Researcher: The target is a DUF721 domain-containing protein from Ignavibacteria, possibly just one domain of it, and the binder is a nanobody, numbered sequentially.

Target: MVLLHMHNGFLSISEIINKEPGFEKLRKVIKQHDVISGFHRLFPDLKKIAIPVKIEKKVLYIKVQNAAWRSELKFNQETMIEKINKFYEEEIIKTIRLQS

Starting nanobody: EVQLVESGGGLVQPGGSLRLSCVGSGRTSDIILVGWYRQAPGQEPEFLARILFSVGTHYADSVKGRFTISRDLAKSTVYLQMDYLKPEDTAVYYCNARDVDAEEGAWGQGTQVTVSS

Backbone model:
């Protein structure tokens, strides 16, 4: 016999989003947006040369218009992935795709 | 405009260590990429290491594990620590710096490193 605990009130919208299984896709979208919006906070020197666009299937797409900077960022992809995932304490991205 | 001066070169025995410095002066606030390169007589220039500020470092396979690039923000200085030096490391060593807006980087005049017994 399962005993139900008495309710002290109602869950906030934030609590529903964070706890309910039906909101898993929304939680994923919110976290991905945090990576995009926080990119230049994590890499302040990239502000003028690299623009994060989206995350799809753990691929971070970054627009880098200048070909020389795009080539330089290629050498730094693994380090960038490690820093992003460490900061958010989760494997959010596995690869980076640099676009023109 | 940025000027770069390399220093720290000299004569060292095989297996020894040297620390090169690349000191920037002038308009250094927009510099975000600094690299070390070398050229021995009759050889093509060789990339050694680069540091992309706030992001990370990258090394040529030939020096990985022996050379370390780092920087000191307070002094506008980038270093190349060179350990376990070999005679084939004998060359003139150059640093190069690039800001976000420049099409080309600035170069120093170089510092000689000679590894010989």

Where is the site?

Modeller: It is mostly helical, spanning the target's Leu42 to Ile49 and Asn66 to Lys83, with charged residues such as Asp45 and Glu72 among hydrophobic ones such as Leu46 and Trp69. Every structure and binding outcome here is computed, not measured.

Researcher: Each step alters the best design so far, the incumbent. What is the net effect of G56L/D99Y?

Modeller: A large predicted loss. The binder's Gly56 in CDR2 grazes the target's Asn76 and Thr79, and Asp99 in CDR3 grazes Trp69. With both enlarged, no reliable binding mode emerges, perhaps through crowding.

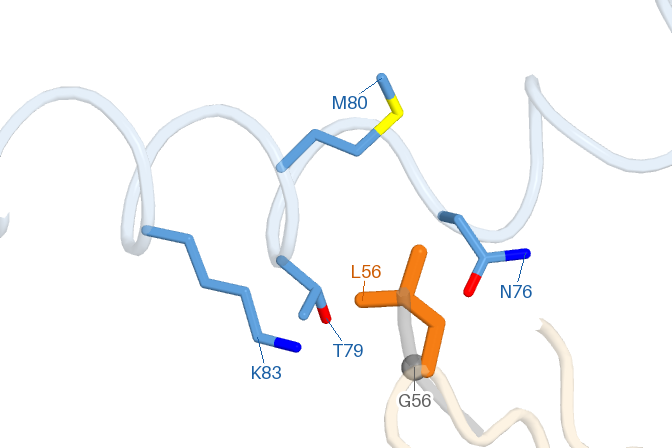
G56L, overlaid on the incumbent's pose near Asn76 and Thr79, with the old side chain gray, the new orange and target residues blue. The close-ups each come from a single predicted structure, whose polar contacts are dashed; only those that persist from model to model count as bonds in the text.

Researcher: Would L52N/V100W bind less well?

Modeller: Yes, far less well in the prediction, with no dependable placement. The binder's Leu52 skims the target's Leu46, Trp69 and Leu73, while Val100 rests on Lys48 and Ile49. Asparagine may be too polar, or tryptophan too big.

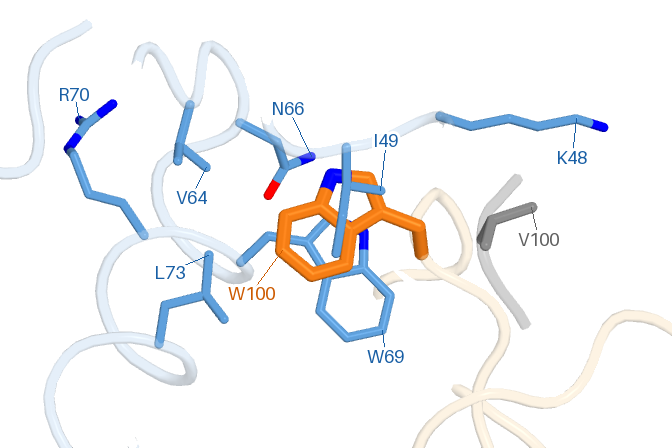
V100W, overlaid on the incumbent's pose near the target's Lys48, Ile49 and Trp69.

Researcher: What's the likely effect of L33F/G56Y?

Modeller: Likely a large loss. The binder's Leu33, in CDR1, lies against the target's Trp69 and Glu72. Rings there and at Gly56 leave the complex uncertain, possibly for lack of room.

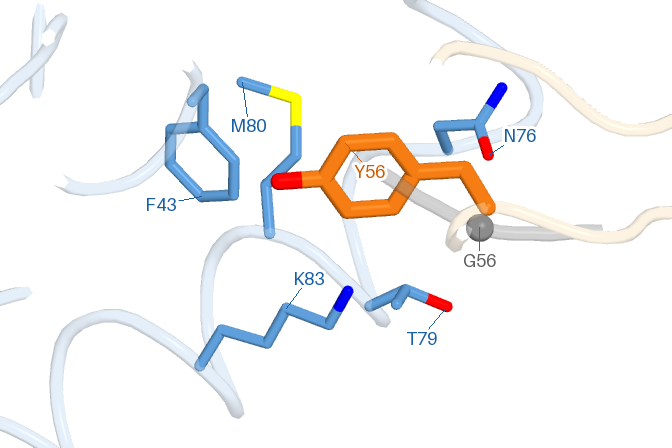
G56Y, overlaid on the incumbent's pose near the target's Asn76, Thr79 and Met80.

Researcher: How does R50Y/R98Y change binding overall?

Modeller: It is predicted to fall sharply. The binder's Arg50, in CDR2, makes a salt bridge with the target's Glu72, and Arg98, in CDR3, lies on Trp69. Both positive charges go, and without a trustworthy structure neither substitution can be singled out.

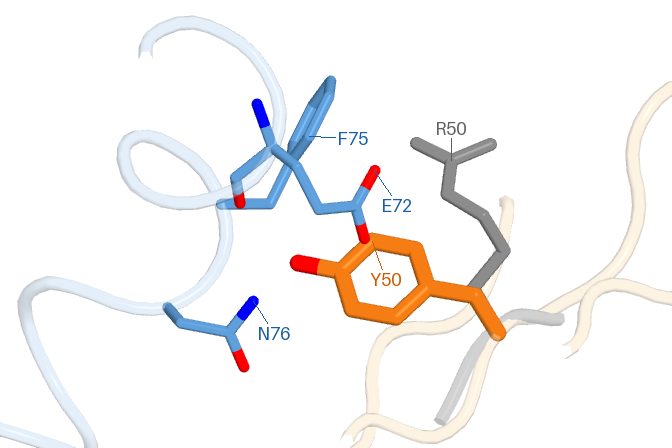
R50Y, overlaid on the incumbent's pose near the target's Glu72, Phe75 and Asn76.

Researcher: Would I32Y/T57Q be weaker?

Modeller: Yes, much weaker as modelled, and hard to place. The binder's Ile32, in CDR1, sits against the target's Asp45 and Trp69, while Thr57 only brushes Asn76. Tyrosine may not fit, though glutamine could contribute.

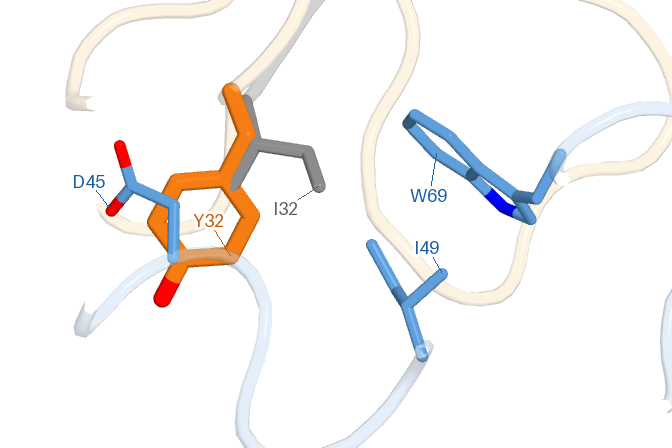
I32Y beside the target's Asp45, Ile49 and Trp69.

Researcher: What should we expect from S54G/H58N?

Modeller: Likely a loss. The binder's Ser54, in CDR2, hydrogen-bonds to the target's Asp45 side chain and backbone, and through its own backbone to Lys83. Glycine keeps only faint contact. Asn58 trades histidine's packing on the target's Phe75 for hydrogen bonds to that residue's backbone and Asn76, apparently too little compensation.

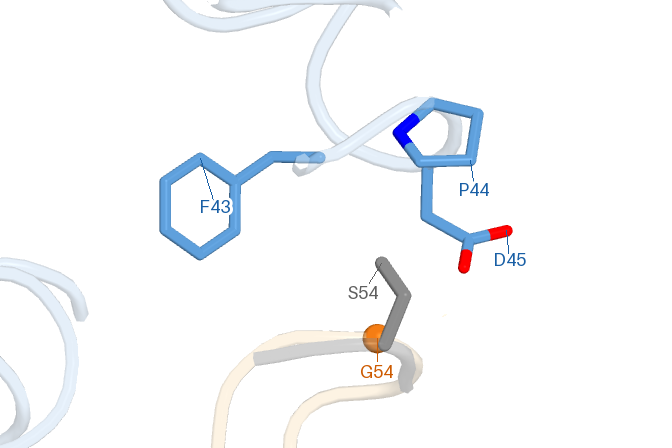
S54G beside the target's Phe43, Pro44 and Asp45.

Researcher: What is the net result of L52W/V55Y?

Modeller: A large computed loss, with no convincing complex. The binder's Val55 nestles among the target's Leu46, Asn76 and Met80. Big rings there and at nearby Leu52 may overfill the space.

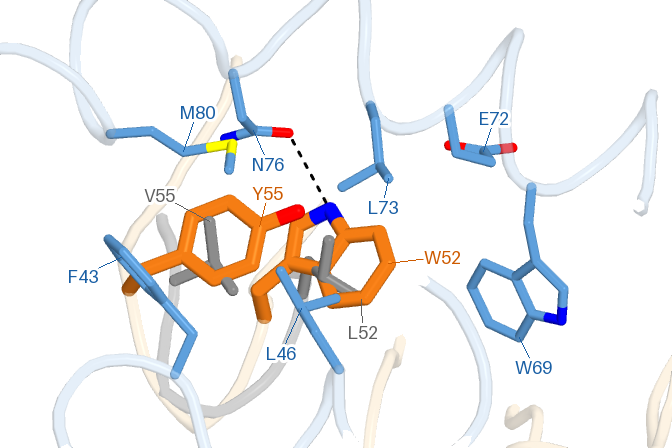
L52W/V55Y among the target's Leu46, Trp69, Asn76 and Met80.

Researcher: Does S54I/V55A bind less well?

Modeller: Yes, far less well by prediction, and its position is unresolved. Isoleucine lacks the hydroxyl that suits the target's Asp45, and alanine offers less surface to Leu46 and Met80. Either could matter.

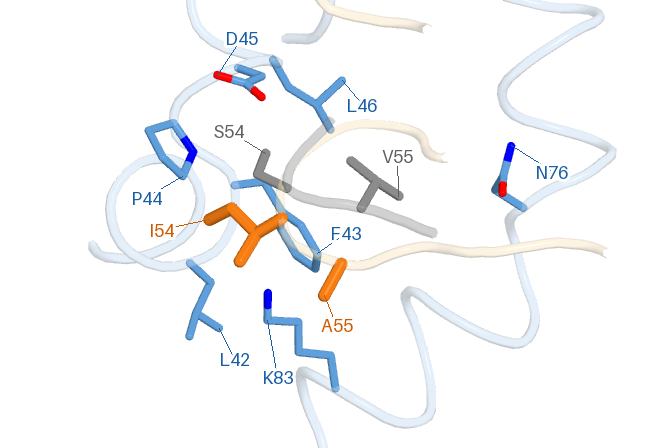
S54I/V55A near the target's Asp45, Leu46 and Lys83.

Researcher: What is L33D/S54R likely to do?

Modeller: Likely weaken binding. The binder's Arg54 replaces serine's hydrogen bonds with a salt bridge to the target's Asp45. Asp33 still touches Trp69 but brings negative charge close to Glu72, whose salt bridge shifts from the binder's Arg50 to Arg98. Repulsion and lost hydrogen bonds may outweigh the new pairings.

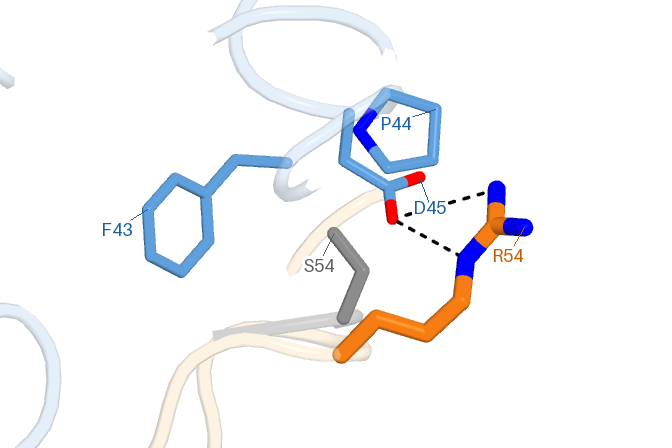
S54R beside the target's Phe43, Pro44 and Asp45.

Researcher: What is the net effect of R50Y/H58V?

Modeller: A predicted gain, making this the incumbent. The binder's Tyr50 gives up the salt bridge but still lies against the target's Glu72, and hydrogen-bonds to it and Asn76. Val58 retains the packing on Phe75. Elsewhere, the binder's Asp30 pairs with Lys48 and framework Arg71 with Asp45, while Val55 loses a backbone bond to Lys83. Neither substitution earns sole credit, but the earlier R50Y/R98Y loss now looks due to R98Y or to keeping His58.

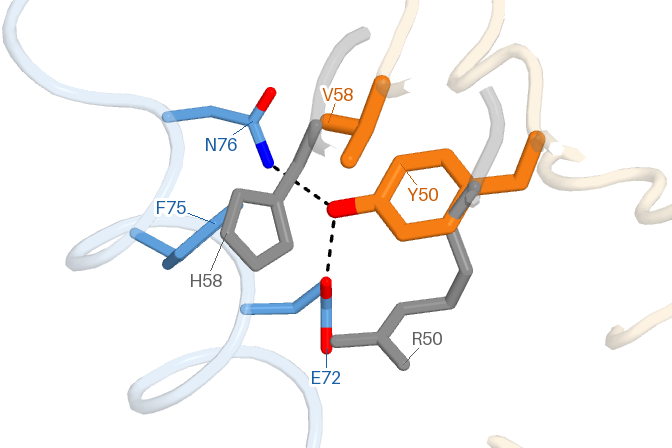
R50Y/H58V beside the target's Glu72, Phe75 and Asn76.

Researcher: Would L33F/L52N bind less well than that?

Modeller: Yes, far less well in the model, which finds no credible arrangement. Both binder leucines rest on the target's Trp69 in the incumbent. A rigid ring and a polar amide may suit that surface poorly.

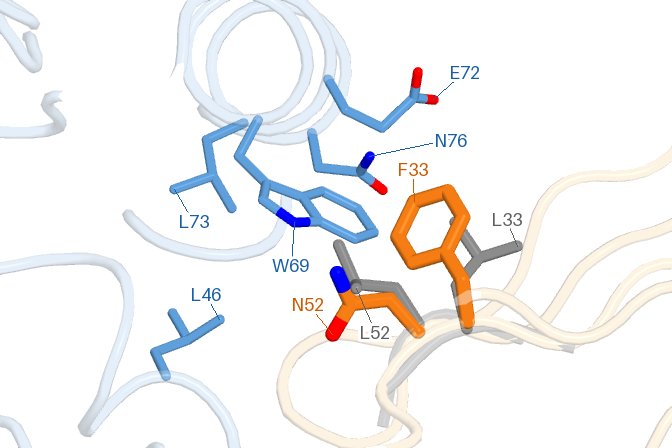
L33F/L52N, overlaid on the incumbent's pose near the target's Trp69 and Glu72.

Researcher: What's the likely effect of V55L/A102W?

Modeller: Likely a large loss, with the docking uncertain. The binder's Val55 meets the target's Leu46, Asn76 and Met80, and Ala102 in CDR3 meets Trp69. Both substitutions add bulk where contact already exists, which may cause crowding.

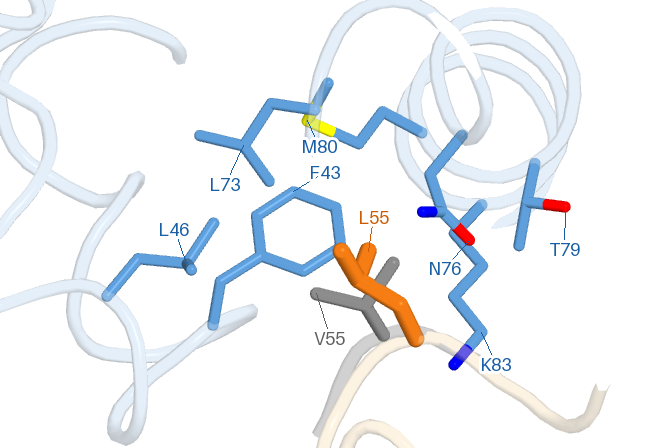
V55L among the target's Leu46, Asn76 and Met80.

Researcher: On balance, what does I32L/D99I do?

Modeller: It brings a predicted gain and becomes the incumbent. The binder's Leu32 touches the target's Asp45, Ile49 and Trp69, as isoleucine does, and Ile99 keeps aspartate's backbone hydrogen bond to Trp69. Leu33 regains contact with Glu72, Leu52 settles against Asn76, and Ser54 leaves Pro44. These shifts don't clearly explain the gain, though shedding a charge near Trp69 may help.

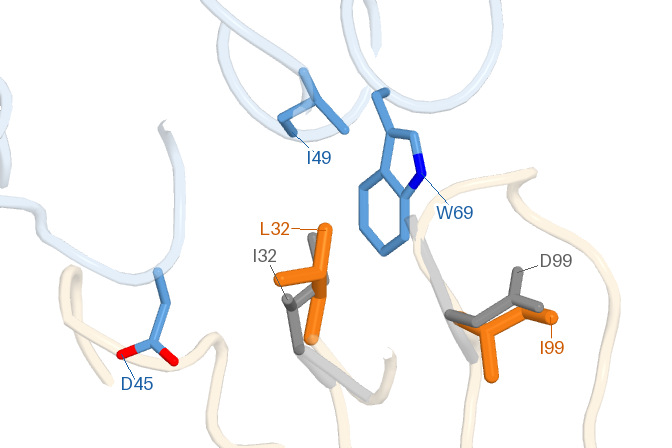
I32L/D99I beside the target's Asp45, Ile49 and Trp69.

Researcher: Would F53G/R98F be a poorer binder?

Modeller: Yes, predicted to be far poorer, with no reliable pose. Glycine removes the binder's Phe53 ring from the target's Asp45. Phenylalanine replaces Arg98 on Trp69, forfeiting a possible attraction between positive charge and aromatic ring.

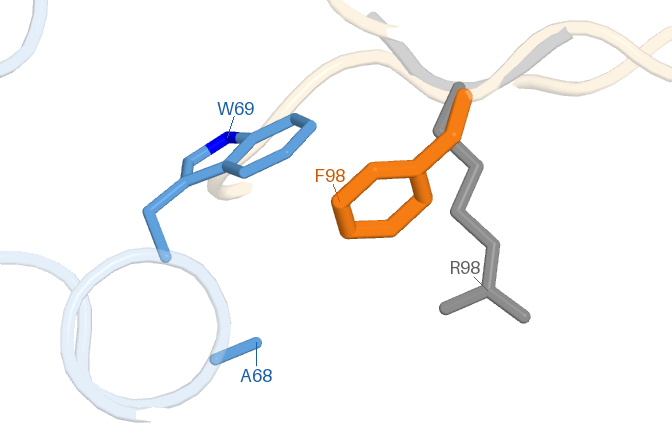
R98F, overlaid on the incumbent's pose near the target's Ala68 and Trp69.

Researcher: What would Y50K/F53L probably do?

Modeller: Likely cause a large loss, leaving the placement doubtful. Lysine could complement the target's Glu72 but may not reproduce tyrosine's bridging to Asn76. Leucine also offers Asp45 less surface than the binder's Phe53.

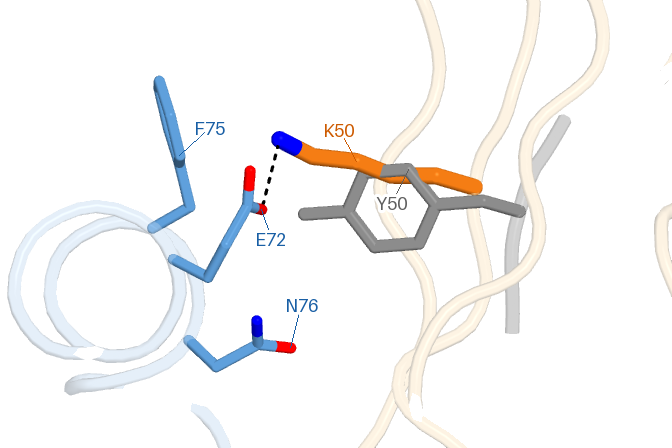
Y50K beside the target's Glu72, Phe75 and Asn76.

Researcher: What is the net effect of D30N/R98A?

Modeller: A large predicted loss, without a trustworthy complex. Asparagine lacks the charge for the salt bridge from the binder's CDR1 to the target's Lys48, and alanine removes most of the side chain lying on Trp69. Their shares cannot be separated.

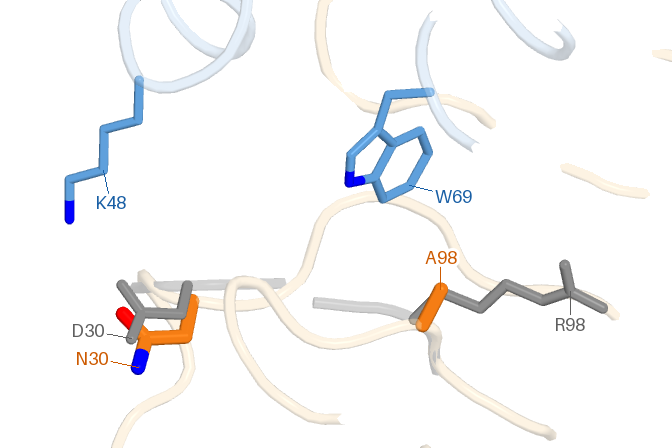
D30N/R98A, overlaid on the incumbent's pose near the target's Lys48 and Trp69.

Researcher: Would L33R/Y50Q bind less well?

Modeller: Yes, far less well as computed, with no clear binding mode. Arginine replaces the binder's hydrophobic Leu33 against the target's Trp69 and Glu72. Glutamine can hydrogen-bond but lacks tyrosine's ring and reach. Shape may matter more here than opposite charge.

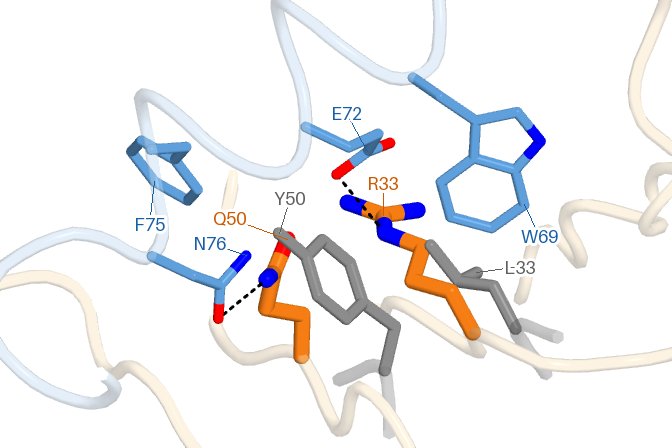
L33R/Y50Q near the target's Trp69, Glu72 and Asn76.

Researcher: What's the likely effect of Y50F/L52E?

Modeller: Likely a large loss, and the modelled complex is unreliable. Phenylalanine lacks the hydroxyl for bonding to the target's Glu72 and Asn76. Glutamate replaces the binder's Leu52 against Asn76, and may be repelled by Glu72.

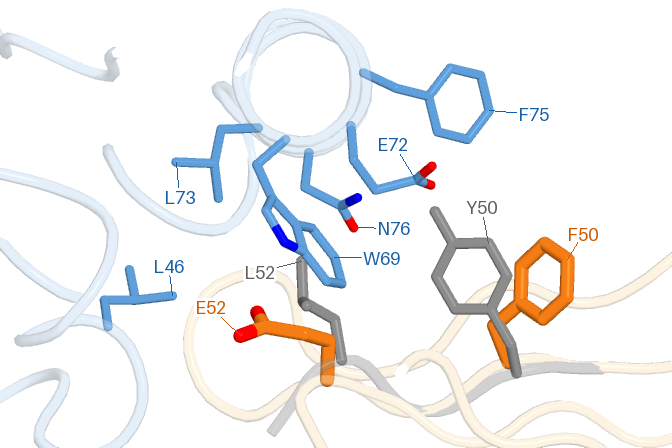
Y50F/L52E, overlaid on the incumbent's pose near the target's Glu72, Leu73 and Asn76.

Researcher: Which design is best overall?

Modeller: The one carrying I32L/R50Y/H58V/D99I. It is predicted to bind far better than the start, with moderate confidence in its interface.

Final nanobody: EVQLVESGGGLVQPGGSLRLSCVGSGRTSDILLVGWYRQAPGQEPEFLAYILFSVGTVYADSVKGRFTISRDLAKSTVYLQMDYLKPEDTAVYYCNARIVDAEEGAWGQGTQVTVSS

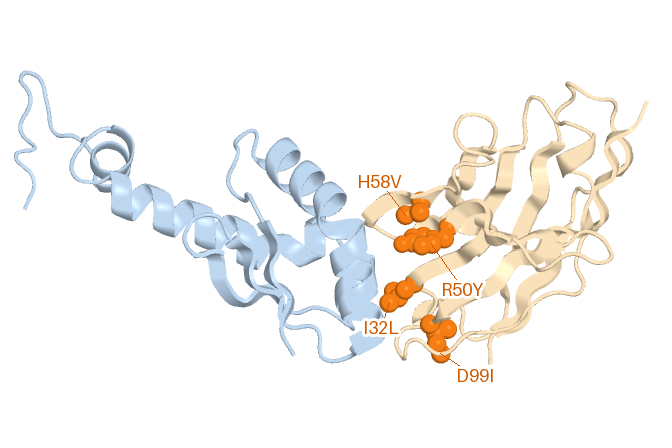
The final complex, with the target pale blue, the binder pale orange and side chains that differ from the start as orange spheres.

Researcher: What does this target want from a binder?

Modeller: The predictions favor surrounding the target's Trp69 with the binder's Leu32, Leu33, Arg98 and small Ala102, plus backbone hydrogen bonds from Ile99 and Val100. They favor Tyr50 bridging the target's Glu72 and Asn76, Leu52 against Asn76, and compact valines at binder positions 55, against Leu46 and Met80, and 58, against Phe75. The target's Asp45 takes Ser54's hydroxyl, Phe53's ring and Arg71's charge, while Lys48 pairs with the binder's Asp30.

They disfavor extra bulk at binder positions 55 and 56, charge at 33, polar groups at 52, and replacing Ser54 or Arg98. Every substitution comes paired with another, so these preferences are inferences.